# Fitting a nanobody to a PepSY-like protein from Coprobacter

A surface crowded with charged side chains is hard to bind: each charge is already well solvated, and a partner must make up for the water it displaces. That is the problem on this putative PepSY-like beta-lactamase inhibitor from Coprobacter, whose site consists largely of glutamate-rich strands with lysines scattered among them. All structures and binding effects described here come from computation, and none has been measured.

Target sequence: MKKMMMLMVFLASAVLAFSATKGSEKPIPFEKLPKMAQEFIHTHFKGVKVVKCEVESPWTQFDVRMANGYELEFDRAGNWTEIQKEKGGISSSILGVLPQRSYSYLQSNYSGVSVEKIERQKKGFKVSLNTQPEETEIHFSKDGRFLSKKVD

Starting nanobody: EVQLLESGGGLVQPGGSLRLSCAASGFIFSDFRMSWVRQAPGKGPEWVSGIRYDGSNTYYADSVKGRFTISRDNSKNTLYLQMNSLRAEDTAVYYCARGGYFDIKKLFKYRGQGTLVTVSS

Modelled complex:
């Protein structure tokens, strides 16, 4: 009885804390995205409907879902910070946003492997590949040089 | 409007089994990898298991390998977790989540309300 009552109270508190943290995004219309993010979408996604735009508190990240399965993130200035496409991978034209060295490295070392996510980080870029049986994550410097890989 | 609804939790004795289900809606389920994440009392969330969009690969945390089996039925938009040989330390709220191990932010963003699993004698 005491053990069960303490467990129930404790678990209820943990559930509430977890739920509270997941509700920080707020929907916005497309026109409220940073101008550079709007231009990026018009350039790379002509004819593709925007499903949803959101802003994360405190207006530091903008999230966009596209009807063709792309998910995009932009910073306050409107620079892309994440591009994700799982089924089918990111198209070669959109991969052109990476530094030339990084793109060349991927073509030379991972020809025929889908790139499922690219992320812009403070110190460079992170690229997620659909390798089998384990997935691969590659880290590049800001100028596009290979730094490391992680297989998991 | 991604919606994930877990079910199948409950009270079970050590060594017992449970099967969790997760009904998905608001997105093309067969286009996305899925995960189970759990949160035990007083602890941070722990990734438990993941499965690719077509079911071609499954992944498990070391703590559950050999005991838990993740699966999906894309025709029913449903994710499953078969939990066997349950231990007291498996007691947690289990969340269905959209995303993979490398997608930590997505797992917190796209998850359900959770279902409680209590393993106790």
């Amino acid at each position: 009885m005491k053990k069960m009552m303490m467990l129930m109270v404790f678990l209820a508190s943990a559930v509430l804390a977890f739920s509270a943290t997941k509700g920080s995004e707020k929907p916005i219309p497309f026109e409220k995205l940073p101008k550079m993010a709007q231009e990026f979408i018009h350039t790379h996604f002509k004819g593709v409907k925007v499903v949803k735009c959101e802003v994360e508190s405190p207006w530091t990240q903008f999230d966009v879902r596209m009807a063709n399965g792309y998910e995009l993130e932009f910073d306050r200035a409107g620079n892309w910070t994440e591009i994700q496409k799982e089924k089918g991978g990111i198209s070669s034209s959109i991969l052109g946003v990476l530094p030339q060295r990084s793109y060349s490295y991927l073509q030379s070392n991972y020809s025929g492997v889908s790139v499922e996510k690219i992320e812009r980080q403070k110190k460079g870029f992170k690229v997620s590949l659909n390798t089998q049986p384990e997935e691969t994550e590659i880290h590049f410097s800001k100028d596009g040089r290979f730094l490391s890989k992680k297989v998991d | 409007e991604v919606q994930l609804l877990e079910s199948g939790g409950g009270l079970v004795q050590p060594g017992g089994s449970l099967r969790l289900s997760c009904a998905a809606s608001g997105f093309i389920f067969s286009d996305f990898r899925m995960s189970w994440v759990r949160q035990a009392p007083g602890k941070g969330p722990e990734w438990v298991s993941g499965i690719r969009y077509d079911g071609s690969n499954t992944y498990y945390a070391d703590s559950v390998k050999g005991r838990f089996t993740i699966s999906r039925d894309n025709s029913k938009n449903t994710l499953y977790l078969q939990m066997n040989s349950l231990r007291a330390e498996d007691t947690a709220v289990y969340y269905c989540a959209r995303g993979g191990y490398f997608d930590i932010k997505k797992l917190f963003k796209y998850r359900g309300q959770g279902t409680l699993v209590t393993v106790s004698s």

Numbering runs sequentially along each chain and follows no antibody scheme. Substitutions are always in the binder, and each variant is built on, and compared with, the best design so far.

## 1. R52→G/Y59→W/Y101→F/Y110→M

In CDR2, R52 forms salt bridges with target E116 and E135 and a hydrogen bond with N130, while Y59 grazes target P133 and E135. In CDR3, Y101 rests on target D152, and Y110 skims target R65 and E71.

The variant is far inferior to the start by the score. No reliable binding pose emerges. Losing the arginine's salt bridges is a plausible cause, but the substitutions cannot be separated.

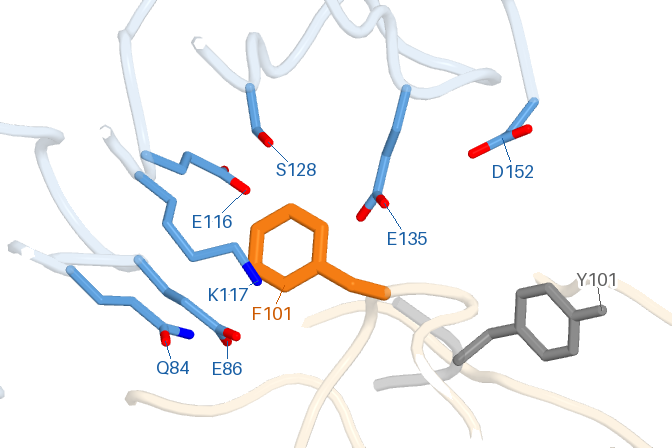
Y101→F near target E116, E135 and D152, with the old side chain gray, the new one orange and target residues blue. Dashes in these pictures mark polar contacts in a single prediction; the text goes by what most predictions agree on, which may be fewer bonds.

## 2. F102→Y

F102 in CDR3 lies against target E135, E137, K150 and D152. Adding a hydroxyl is predicted to be tolerated, with no real gain, so phenylalanine stays. The tyrosine keeps only the D152 contact, which suggests that this ring's exact packing is not critical.

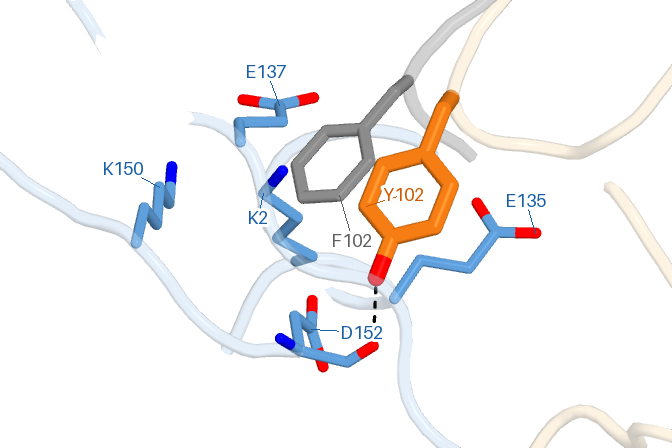
F102→Y with target E135, E137, K150 and D152.

## 3. R33→F

R33 in CDR1 sits against target E86, makes a backbone hydrogen bond with it, and forms salt bridges with E86, E116 and E135.

The predicted effect is strongly negative, and the nanobody can no longer be placed with confidence. This substitution stands alone, so the loss belongs to position 33. The clustered carboxylates probably need a positive partner, which a phenyl ring cannot supply.

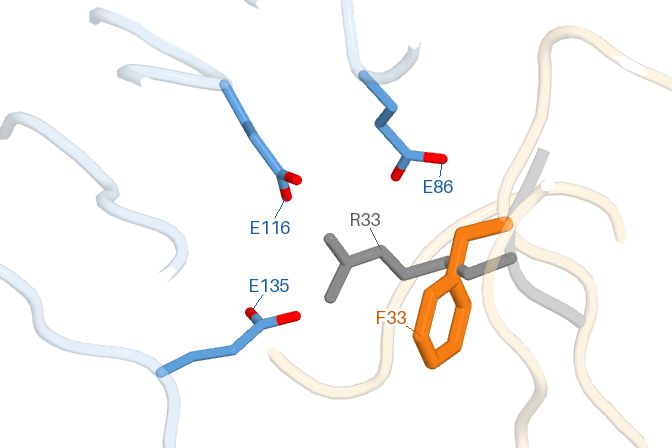
R33→F with target E86, E116 and E135.

## 4. G100→R

G100 in CDR3 has no lasting contact with the target. Arginine here is predicted to be advantageous, and this variant becomes the best design so far.

R100 forms salt bridges with target E116 and E135, and the pose shifts. Binder R33 gains a hydrogen bond to target N130, and binder Y59 one to the backbone of target P133. Binder R52 settles against target Q132 and gives up its bridge to E116. The likely benefit is a new cation reaching the acidic cluster from a previously unused position.

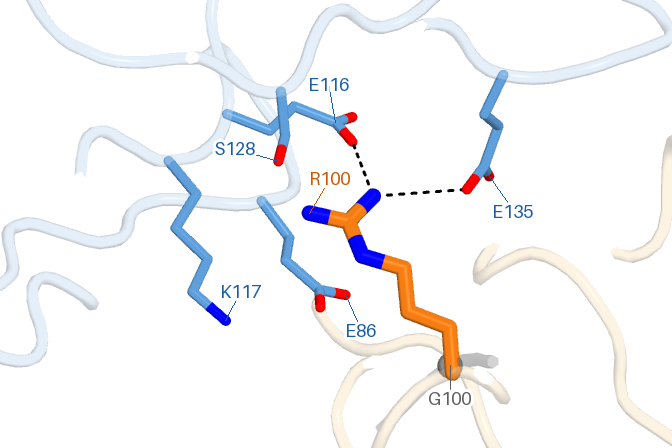
G100→R with target E116, S128 and E135.

## 5. S56→G/R100→G/D103→G

S56 in CDR2 only brushes target Q132. In CDR3, R100 pairs with target E116 and E135, and D103 with target K117.

Together the glycines are predicted to be severely damaging, and they leave no dependable pose. Removing ion pairs of both polarities probably hurts, and the loops may also become too flexible.

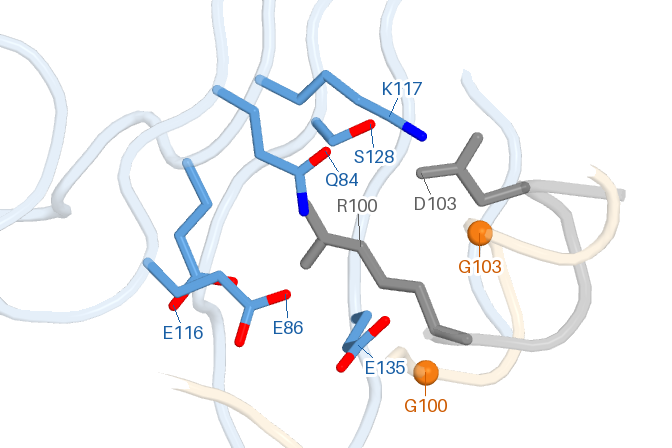
R100→G/D103→G with target E116, K117 and E135.

## 6. R52→N/N57→S/R100→G/F102→R

R52 hydrogen-bonds to target N130 and leans on Q132, to which binder N57 also hydrogen-bonds. R100 bridges to target E116 and E135, and F102 contacts target E137.

By the score, this variant is far inferior. In a shifted pose, N52 hardly reaches target Q132, S57 and G100 make no steady contact, and binder R33 loses its bond to target N130. R102 does form salt bridges with target E135, E137 and D152, though close to the like charge of K150. Binder D31 also gains a bridge to target K87, and binder D103 a hydrogen bond to target Q84. These gains apparently cannot offset what is lost.

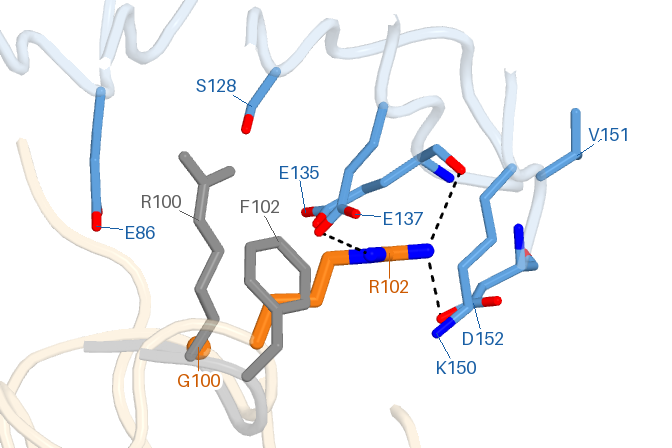
R100→G/F102→R with target E135, E137, K150 and D152.

## 7. F32→I/Y53→P/Y59→N/F108→M

F32 in CDR1 rests on target E71. In CDR2, Y53 lies against target K87 and hydrogen-bonds to N130, while Y59 bonds to the backbone of target P133. F108 in CDR3 meets target F18.

The predicted effect is large and negative, with no trustworthy model of the complex. Lost aromatic surface could be responsible, as could a proline distorting CDR2.

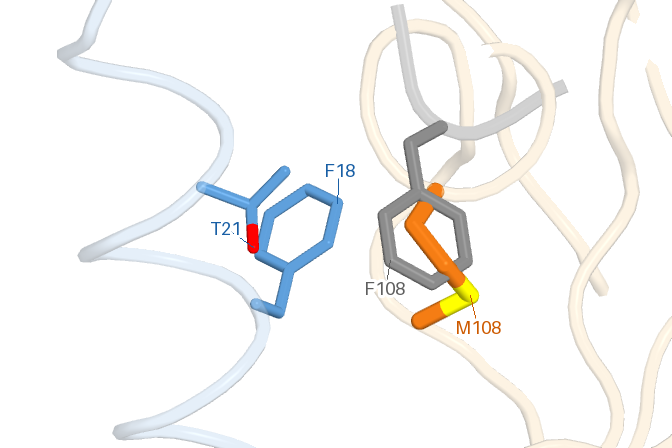
F108→M with target F18 and T21.

## 8. R52→E/R100→G/F102→L/D103→N

R52 engages target N130 and Q132, and F102 touches target E137. R100 pairs with target E116 and E135, and D103 with target K117.

This set is predicted to be highly damaging, and its binding geometry is unresolved. Removing arginines while adding a glutamate probably makes the binder a poorer electrostatic match for an acidic surface.

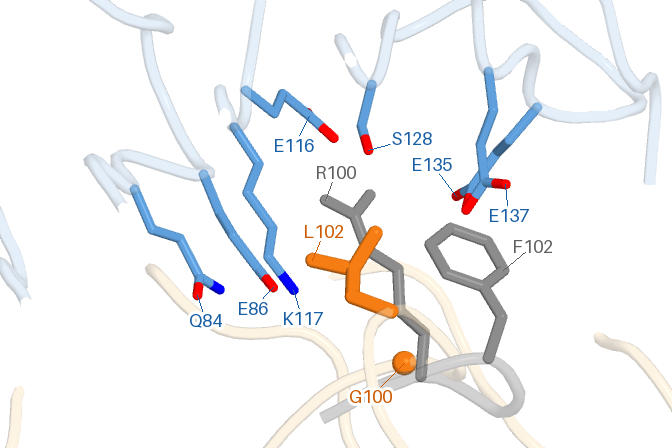
R100→G/F102→L, with the variant laid onto the earlier design's pose, near target E116, E135 and E137.

## 9. F32→R/F102→R/D103→S

F32 and F102 lie against target E71 and E137 respectively, and D103 forms a salt bridge with target K117. The result is much inferior by the score.

The pose moves, with R32 bridging to target E71 and E86, R102 to target E137 and D152, and binder D31 to target K87. However, R102 again sits near target K150, S103 scarcely reaches target K117, and binder R33 loses its bridge to target E86. Repulsion and competition for the same carboxylate may outweigh the new pairs. Adding salt bridges does not guarantee a better prediction.

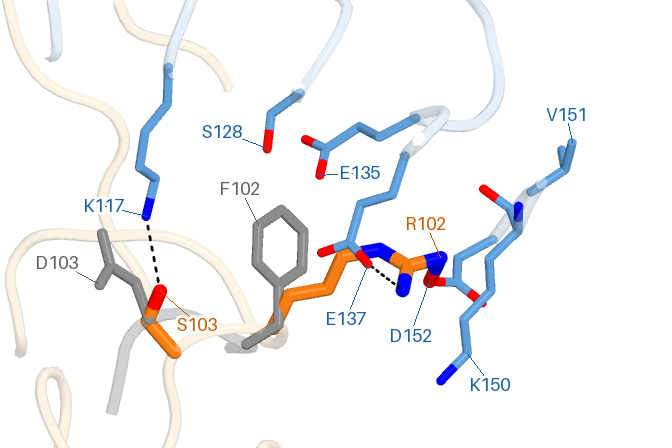
F102→R/D103→S with target K117, E137, K150 and D152.

## 10. D31→E

D31 in CDR1 sits against target K87. The predicted effect of lengthening it is about neutral, and aspartate is retained. E31 makes the same contact with the same charge, which probably explains why so little changes.

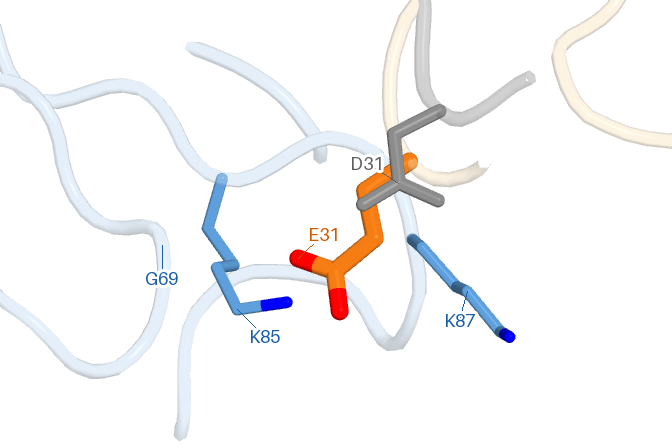
D31→E with target G69, K85 and K87.

## 11. F108→L

F108 makes a nonpolar contact with target F18. Leucine is predicted to be tolerated, but offers no advantage and is not carried forward. It still rests on F18, so an aliphatic side chain seems able to stand in for the ring.

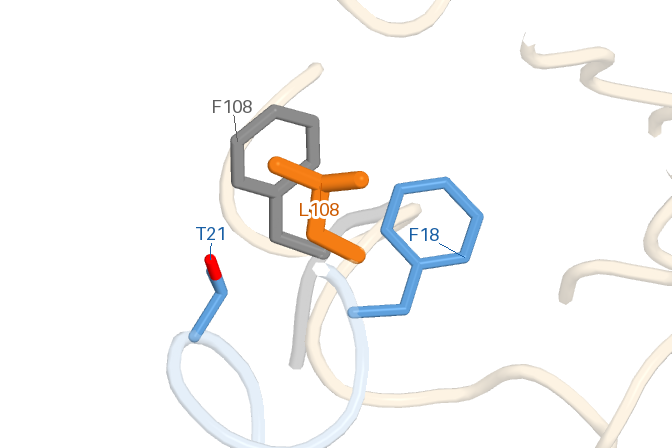
F108→L with target F18 and T21.

## 12. S56→T/Y101→G/F108→G/Y110→N

Y101 covers target D152, and F108 target F18. The other contacts are faint: S56 with target Q132, and Y110 with target R65 and E71.

The predicted effect is sharply negative, and no convincing pose is found. Stripping large side chains from CDR3 probably costs both packing and loop shape.

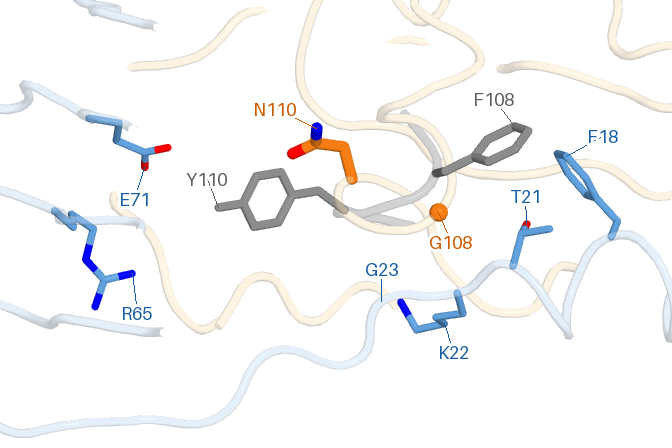
F108→G/Y110→N with target F18, R65 and E71.

## 13. S30→Q/D31→E/Y101→N/D103→Y

In CDR1, S30 grazes target K87 and D31 rests against it. Y101 contacts target D152, and D103 pairs with target K117.

This combination is predicted to be very damaging, leaving the binder's placement uncertain. Since D31→E is tolerated alone, suspicion falls on the other substitutions, particularly the bulky tyrosine replacing an ion pair.

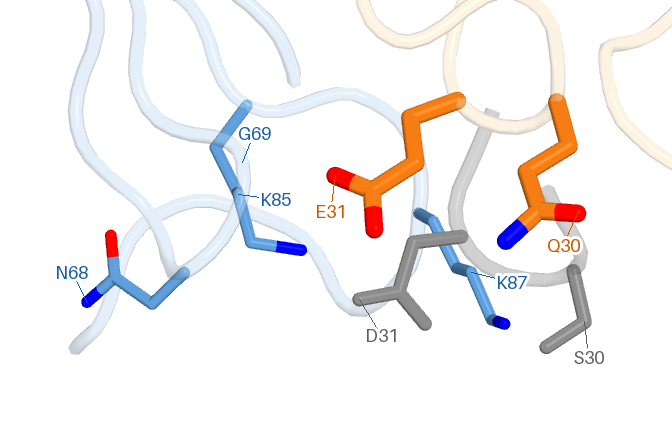
S30→Q/D31→E with target N68, K85 and K87.

## 14. Y53→F/N57→I/R98→I/Y110→R

Y53 contacts target K87 and hydrogen-bonds to N130, and N57 hydrogen-bonds to target Q132. In CDR3, R98 forms a salt bridge with target E71, while Y110 lightly touches target R65 and E71.

The variant is far inferior by the score and yields no reliable complex. The new side chains at 53, 57 and 98 cannot make the old polar bonds, which may account for the drop.

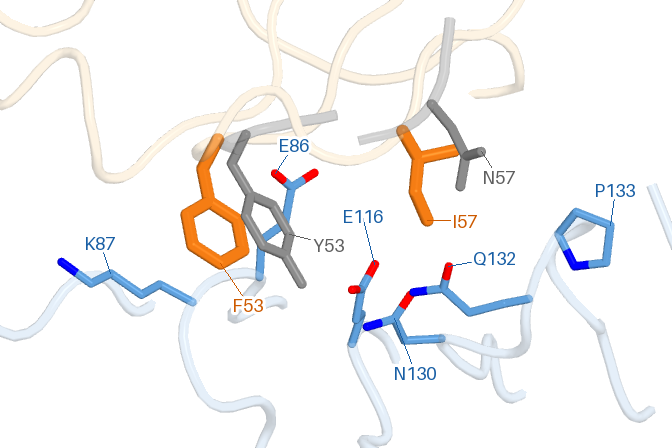
Y53→F/N57→I with target K87, N130 and Q132.

## 15. D31→S/Y59→F/Y101→L/Y110→R

D31 leans on target K87, and Y59 bonds to the backbone of target P133. Y101 lies on target D152, and Y110 skims target R65 and E71.

The predicted effect is strongly negative, with no credible pose to explain it. F59 lacks the hydrogen-bonding hydroxyl, and R110 might be repelled by target R65, but neither is tested alone.

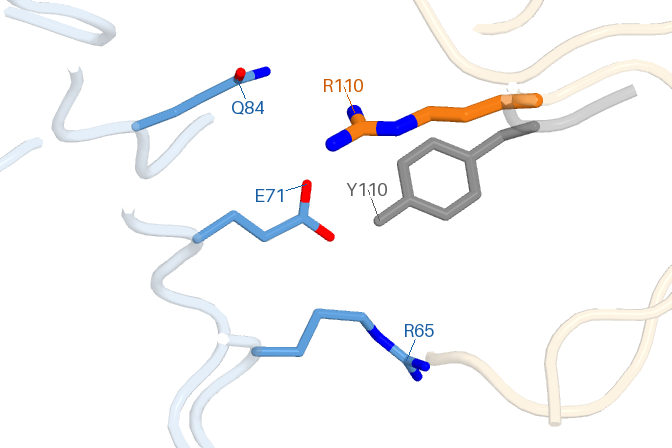
Y110→R, with the variant laid onto the earlier design's pose, near target R65, E71 and Q84.

## 16. R52→K/Y59→R/F102→M

R52 hydrogen-bonds to target N130 and touches Q132. Y59 bonds to the backbone of target P133, and F102 rests on target E137.

This variant is superior by the score and becomes the best design so far. The pose shifts, and K52 keeps the bond to target N130. R59 hydrogen-bonds to the backbones of target P133 and D152 and lies along E134. M102 fits against target E135, E137, K150 and D152, with a backbone hydrogen bond to E135.

Elsewhere, binder N57 trades its hydrogen bond with target Q132 for packing there and a bond to the P133 backbone, while binder R100 bonds to the backbone of target L129. A flexible, neutral methionine may suit the mixed charges around it, and arginine offers reach and extra donors, but the credit belongs to the set.

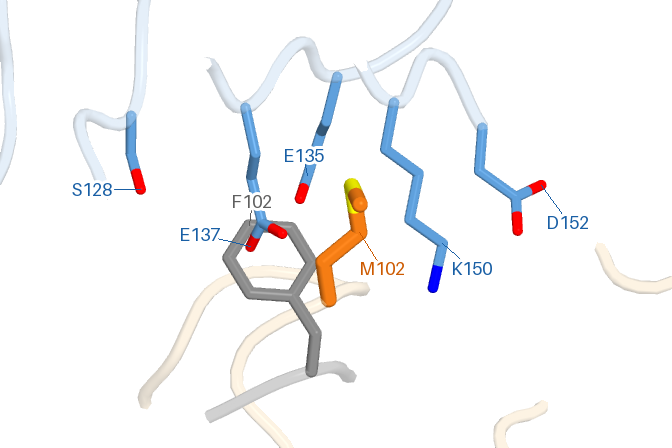
F102→M with target E135, E137, K150 and D152.

## 17. S30→Q/D31→E/Y101→R/I104→K

S30 brushes target K87, and D31 lies against it. Y101 now contacts target E135 and D152, with a backbone hydrogen bond to E135. I104 in CDR3 has no stable target contact.

The predicted effect is positive, and these substitutions are kept. E31 stays on target K87 and adds a salt bridge to K85. R101 preserves the backbone bond and gains a salt bridge with target D152. Q30 remains marginal, and K104 finds no steady partner. Binder R33 loses its bridge to target E86, and binder R100 its packing on target E135.

The new ion pairs are a likely source of the gain, perhaps helped by extra positive charge. None is isolated, and D31→E alone is neutral in an earlier background.

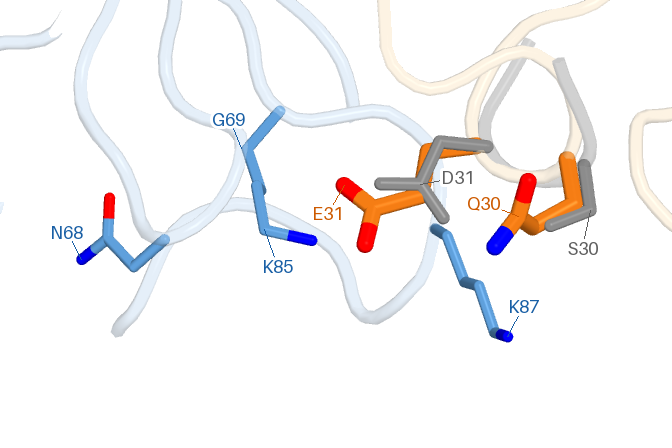
S30→Q/D31→E with target G69, K85 and K87.

## What the predictions favor

Variant 17 is the best overall, far superior to the start by the score and with a confidently predicted interface. It carries S30→Q/D31→E/R52→K/Y59→R/G100→R/Y101→R/F102→M/I104→K.

Final nanobody: EVQLLESGGGLVQPGGSLRLSCAASGFIFQEFRMSWVRQAPGKGPEWVSGIKYDGSNTRYADSVKGRFTISRDNSKNTLYLQMNSLRAEDTAVYYCARGRRMDKKKLFKYRGQGTLVTVSS

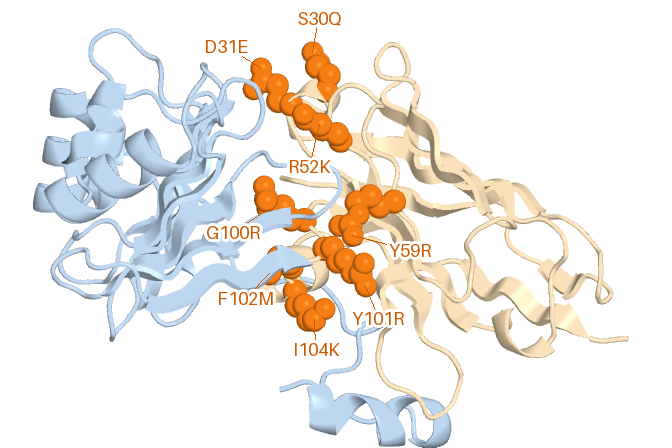
The whole final complex, with the target pale blue, the binder pale orange and side chains that differ from the start as orange spheres.

The predictions favor long, positive side chains aimed at the target's acids. The clearest evidence is for binder R33 and R100, each tested alone and both finally paired with target E116. The model extends this pattern with binder R98 at target E71, R101 at target D152, K106 at target E73 and E82, and K109 at target E25, E56 and D63. Acids have a place opposite lysines, with binder E31 at target K85 and binder D103 at target K117.

Around these charges, the favored design has hydrogen-bond donors at binder positions 52, 57 and 59, facing the target loop from N130 to E134. Position 102 appears to suit an uncharged side chain that packs well, and position 108 a sizeable hydrophobe against target F18, which binder framework residues P45, Y95 and R111 also contact.

The predictions argue against an aromatic replacement for binder R33 and against giving up R100. With less certainty, because the evidence comes from combined substitutions, they also disfavor arginine at 102 beside target K150, removing the acid at 103, replacing Y110, and cutting contact residues in the CDRs down to glycine.